# Mutations in a minibinder against TabA

The target was the toxin-antitoxin biofilm protein TabA from Sporomusaceae: MIVGHISNIEKEAPAFHPAIVMGLKFLANADFGALSPGRYTIDGDDMYVNIDHYQTEPKEIRRPEAHQKYIDIQYLIAGEEIIGVSLLASKYPVMEDKLATSDVIFYQSVDDEADVIMTQGMYAVLFPWDVHRPCCNRLASRPVRKAVVKIRTGLLTE

The starting design was a 74-residue minibinder: RSLAIYIPDSEFEELKAEHEAELEEAKKNFEASMAAAGGSSDAEREAIIKKYKSDVAELNMWFNIFRLKRERNQ

Structure prediction before any mutation:
Amino acid sequence: MIVGHISNIEKEAPAFHPAIVMGLKFLANADFGALSPGRYTIDGDDMYVNIDHYQTEPKEIRRPEAHQKYIDIQYLIAGEEIIGVSLLASKYPVMEDKLATSDVIFYQSVDDEADVIMTQGMYAVLFPWDVHRPCCNRLASRPVRKAVVKIRTGLLTE
Amino acid sequence: RSLAIYIPDSEFEELKAEHEAELEEAKKNFEASMAAAGGSSDAEREAIIKKYKSDVAELNMWFNIFRLKRERNQ
């Protein structure tokens, strides 16, 4: 997992894979105030972004999830949330397996979960082994605007 | 993974000029829409402004994606 603030991307870019840098620079330059919610293609099936708006929920009802075909760059446009993250790769109890259809697997429980406080301008890069519980309340249910850049894992081996 | 297409400087300048032309066309369409909406409600004029801002944001986004693809392949 990588966590940072978009304001530092030019300083941090030399340390990141070029595909991750491209996703982060896209997020840094987009006018999210004027862009409509929805899905936008960045590079064919290899990279795209979802722009969404939702209310945060109690952590207890959020499901831990992971992806295998794509990594996430979750970027907070506005609001705040907690993302629970379990960094140690493990075989947790599966609740629902949608990997073949939707590139998502949901778990019943995880171990050693850390809470990451996400605020406006922060991003989290979540690899296939980063089991994460997004959209959690920090203090109370609040509106969030979030962009999620999806990067096909194959781009990271180039 | 697939080989990315390298974009030479001359082709980039053509695409930049095309982008500038698209921005000018969006501006002309906005001005025409505002003129046609003369005497309309505040809500109707605000919708035209919002569409123009959205159109410009998308045009700039597509050009920036193109620029970022070029940078990644250099």

The binder's second helix lay across a largely hydrophobic patch formed by target M22, F26, A34, L35, Y40 and I42, bordered by the charged K25, D31 and D43. All structures and binding effects here were computed, not measured. Each design was compared with the parent sequence, meaning the best design so far, and mutations were carried forward only where stated.

## S54V

Binder S54, in the second helix, grazed target A34 and S36. In this model, S54V appeared to leave the binder far worse at binding the target. No reliable pose emerged, and such light contacts did not explain so large a loss.

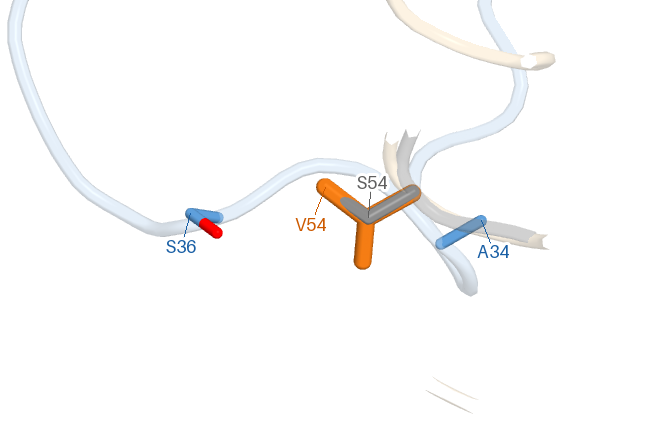
S54V overlaid on the parent pose near target A34 and S36, with the old side chain gray, the new one orange and target residues blue. These views use one predicted model apiece and draw its polar contacts as dashes; the discussion ignores those that don't recur across predictions.

## R1S

Binder R1, in the N-terminal loop, formed a salt bridge with target E158 but also sat near the positive R152. The binder with R1S was predicted to be a comparable hit to the parent sequence. S1 made no lasting contact, and binder A57 lost its packing on target D31. Removing an attraction and a repulsion together may have evened out.

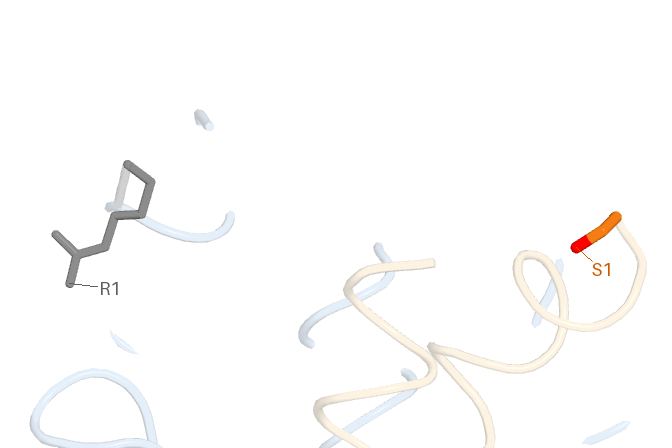
R1S, with the parent binder overlaid on the new pose and no target residue near enough to draw.

## A57V

Binder A57, in the second helix, nestled against target D31, A34 and L35. Against the parent sequence, A57V was computed to be far worse. The binder could not be placed with confidence, suggesting that this spot had room for a methyl group but not a branched side chain.

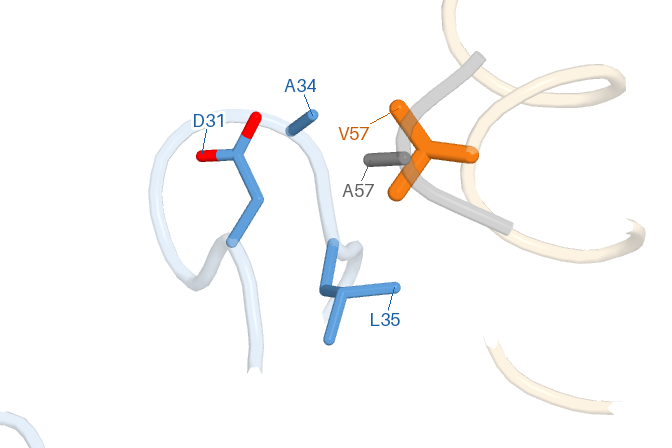
A57V beside target D31, A34 and L35.

## R67Q and L68F

In the same helix, binder R67 brushed target N29, while L68 rested on M22, K25 and F26. In this model, R67Q with L68F appeared to weaken binding greatly. The pose was uncertain, and this design alone could not separate the lost charge from the added bulk.

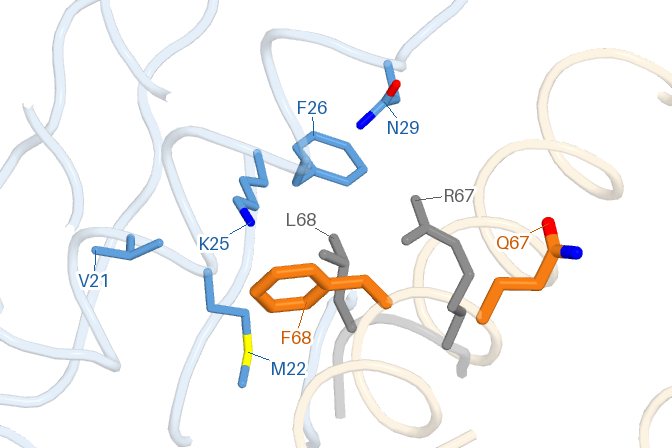
R67Q and L68F with target V21, M22, K25, F26 and N29.

## R1H and M61V

Binder R1 paired with target E158, and M61, midway along the interface, lay against F26, L35 and Y40. The binder with R1H and M61V was a far weaker predicted hit than the parent sequence. It had no dependable pose. Since R1S had been tolerated, the likelier cause was valine falling short of methionine's reach.

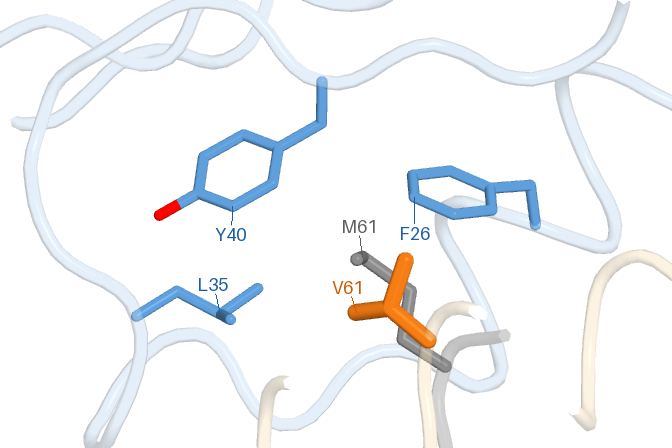
M61V with target F26, L35 and Y40.

## L68F

Binder L68, which contacted target M22, K25 and F26, was now mutated alone. Relative to the parent sequence, L68F was computed to be worse. F68 kept K25 and F26 but traded M22 for N29, and binder R72 gained contact with target P18. The rigid ring probably fitted less well beside M22. The larger loss with R67Q suggested that it had added harm of its own.

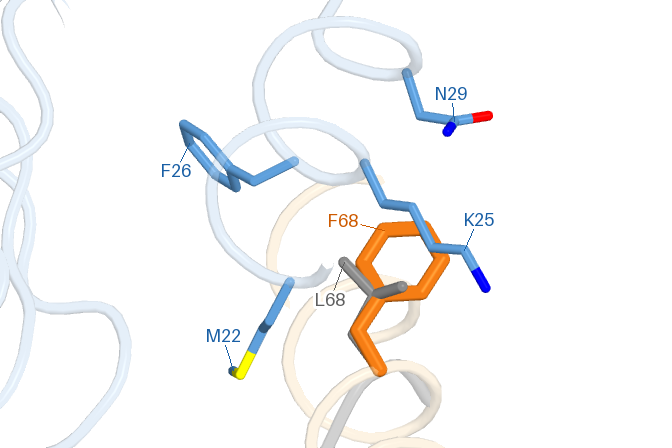
L68F with target M22, K25, F26 and N29.

## K69F

Binder K69, in the second helix, lay against target D43 in a salt bridge and hydrogen-bonded to the I42 backbone. In this model, K69F appeared to make the binder far worse at binding. No trustworthy pose remained, plausibly because a phenyl ring could supply neither polar interaction.

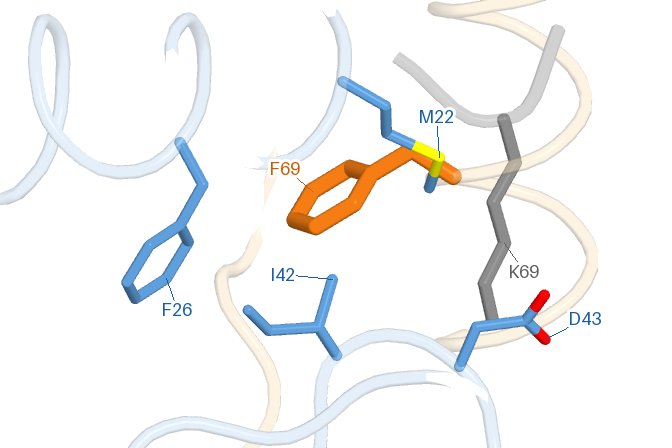
K69F with target M22, F26, I42 and D43.

## M61L and L68D

Binder M61 and L68 both touched target F26, with M61 extending to L35 and Y40, and L68 to M22 and K25. The binder with M61L and L68D was predicted to be a much weaker hit. Its placement was unresolved. Burying a carboxylate against hydrophobic residues was a likely penalty, although M61L may have contributed.

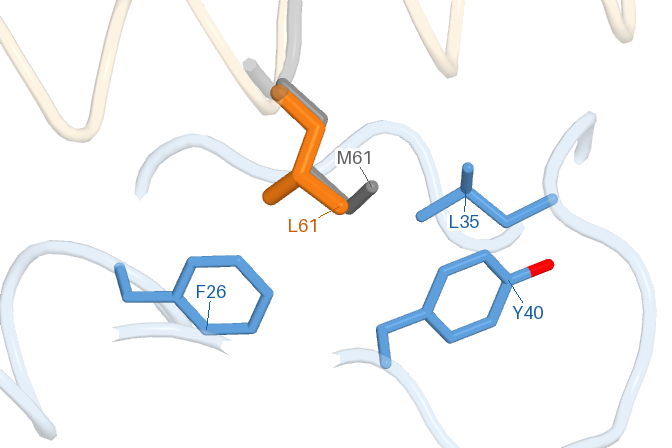
M61L overlaid on the parent pose with target F26, L35 and Y40.

## R1Q and A57L

Binder R1 bridged to target E158, and A57 sat against D31, A34 and L35. Compared with the parent sequence, R1Q with A57L was computed to be far worse. No convincing pose was found. As with A57V, crowding at position 57 was plausible, though not isolated here.

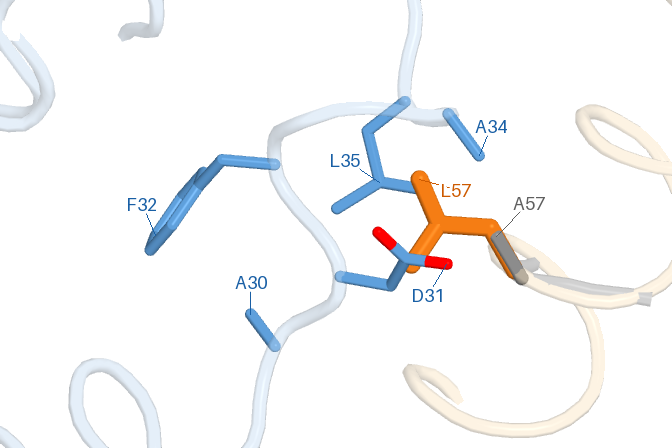
A57L overlaid on the parent pose with target A30, D31, F32, A34 and L35.

## R1N and N64F

Binder R1 paired with target E158, while N64, in the second helix, only skimmed K25 and N29. In this model, R1N with N64F appeared to impair binding severely. The complex was too uncertain to explain why, though a large ring may not have suited this polar edge.

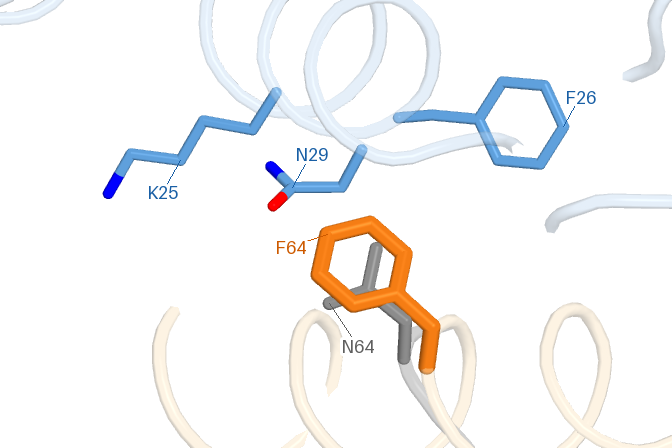
N64F with target K25, F26 and N29.

## R1K and L68K

Binder R1 lay near target R152 and E158, and L68 covered M22, K25 and F26. The binder with R1K and L68K was modelled as a far weaker hit than the parent sequence. It lacked a reliable pose. R1K preserved the charge, so the likelier problem was a lysine on hydrophobic surface beside the positive target K25.

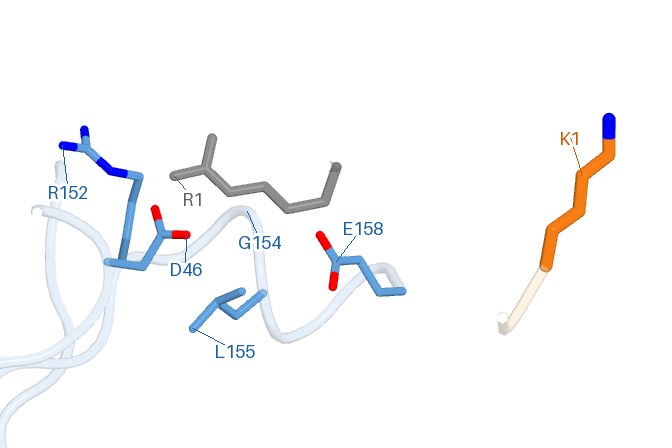
R1K overlaid on the parent pose with target D46, R152, L155 and E158.

## R72L

Binder R72, near the end of the second helix, leaned on target M22 and formed a salt bridge with D43. Against the parent sequence, R72L was computed to be better, and it was carried forward. L72 kept the M22 contact without the salt bridge, while binder L3 gained packing against target A19, D43 and M47. Leucine probably suited this nonpolar surface and may have made room for the N-terminal loop.

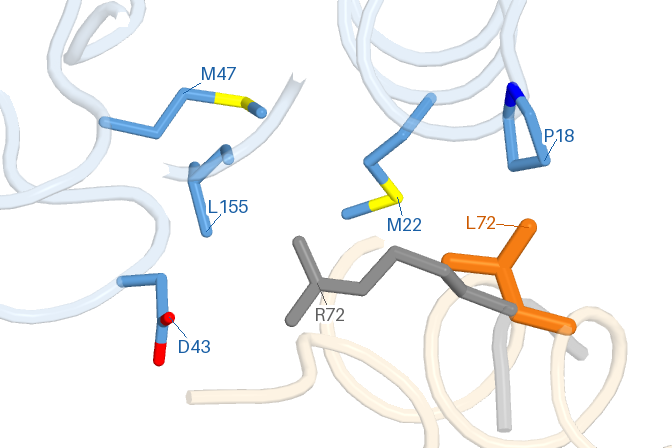
R72L with target P18, M22, D43, M47 and L155.

## L15R and E58L

Binder L15, in the first helix, had no consistent target contact, while E58, in the second, lay against target Y40. In this model, L15R with E58L appeared to improve binding, and both joined the parent sequence. R15 also made no stable contact, whereas L58 touched target L35 and Y40, and binder M61 lost L35. Better hydrophobic coverage by L58 was the likely reason, although neither mutation was tested alone.

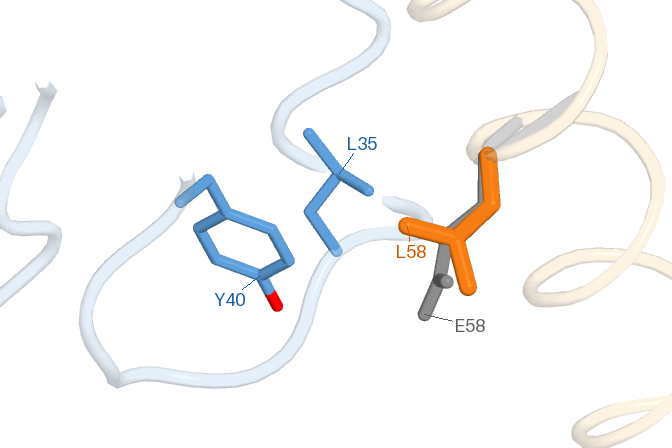
E58L with target L35 and Y40.

## R1S

In the current parent sequence, binder R1 formed salt bridges with target D43 and D46 and a backbone hydrogen bond to E158. The binder with R1S was again a comparable predicted hit, so R1 stayed. S1 only brushed target D43, D46 and L155, suggesting that salt bridges from this chain end contributed little.

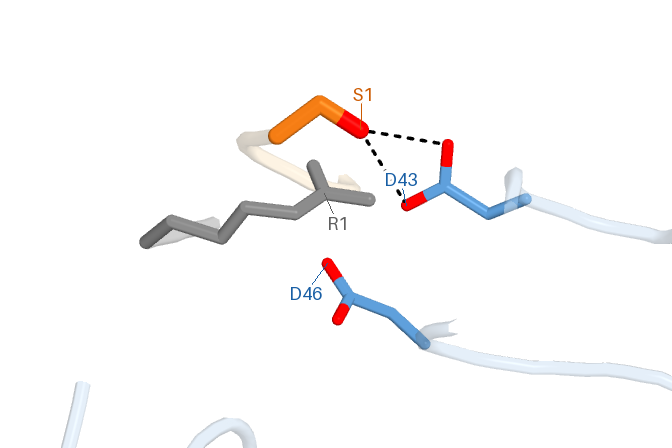
R1S near target D43 and D46, with the parent binder overlaid on the new pose.

## A4Y

Binder A4, in the N-terminal loop, had no persistent contact with the target. Relative to the parent sequence, A4Y was computed to be better, and it was kept. Y4 lay against target L155 and E158 and hydrogen-bonded to the L155 backbone. Binder L3 exchanged its packing on target D43 for a backbone hydrogen bond, while binder R1 lost its D43 salt bridge and L68 its contact with target F26. Tyrosine's reach and hydroxyl probably helped anchor the loop.

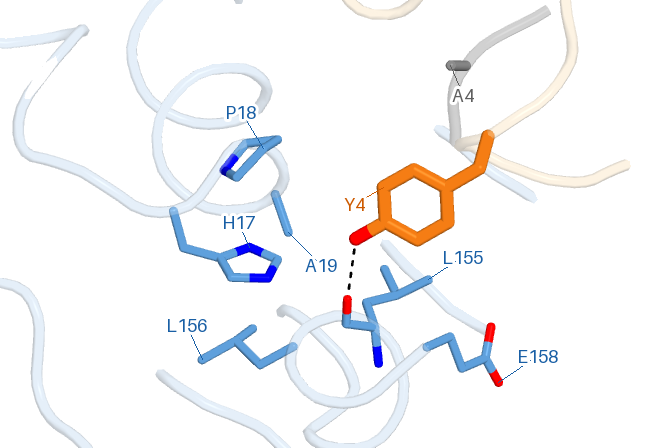
A4Y with target H17, P18, A19, L155, L156 and E158.

## S2Y and L72T

Binder S2 lightly touched target D43, and L72 by now rested on P18. In this model, S2Y with L72T appeared to leave the binder far worse at binding. Y2 found no steady partner, and T72 only grazed target P18 and M22. Binder L3 lost its packing on target M22 and M47 and its hydrogen bond to D43. Either the smaller, polar threonine or the bulky tyrosine could have unsettled the loop.

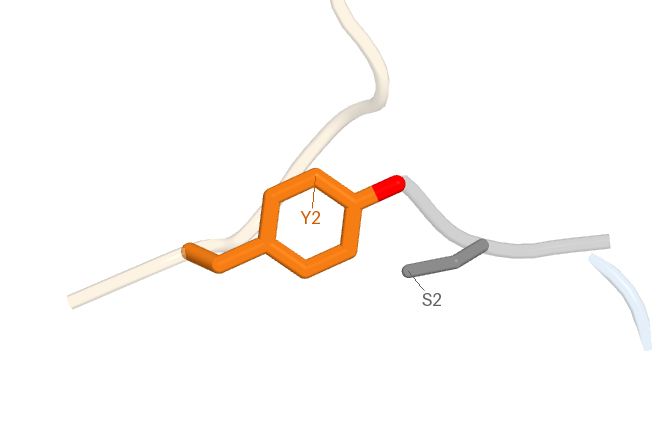
S2Y, with the parent binder overlaid on the new pose and no target residue near enough to draw.

## L3Q and A57Q

Binder L3 sat among target A19, M22, M47 and L155, its backbone hydrogen-bonded to D43, while A57 touched A34 and L35. The binder with L3Q and A57Q was predicted to be a far weaker hit. No credible pose resulted. Lost hydrophobic packing at position 3 and crowding at 57 were both plausible causes.

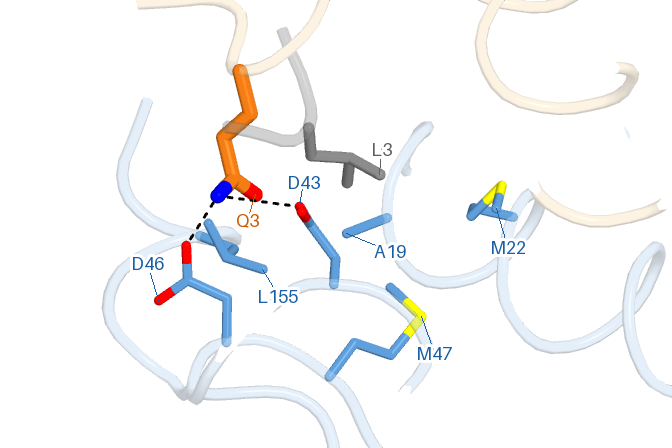
L3Q with target A19, M22, D43, D46, M47 and L155.

## A4Y, L15R, E58L and R72L combined

The best design carried these four mutations and was predicted to bind far better than the start, with a confidently modelled interface.

Its sequence was: RSLYIYIPDSEFEERKAEHEAELEEAKKNFEASMAAAGGSSDAEREAIIKKYKSDVALLNMWFNIFRLKRELNQ

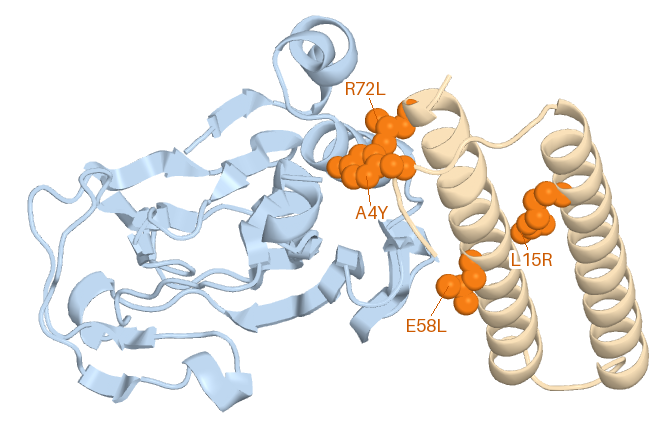
The whole final complex, with the target pale blue, the binder pale orange and side chains that differ from the start as orange spheres.

The predictions favored a hydrophobic face on the binder's second helix: L58, M61 and I65 over target F26, L35, Y40 and I42, followed by L68 on target M22 and K25, and L72 on P18. They also favored a small alanine at binder position 57, beside target A34 and L35, and a lysine at 69 to pair with target D43. In the binder's loop, a nonpolar L3 and a hydrogen-bonding aromatic Y4 extended the interface to target L155, while position 1 tolerated serine.

The predictions disfavored valine at binder positions 54 and 57 and phenylalanine at 68 and 69. With less certainty, because the mutations came in pairs, they also argued against charge at 68, valine at 61, glutamine at 67, large rings at 2 and 64, and polar side chains at 3 and 72.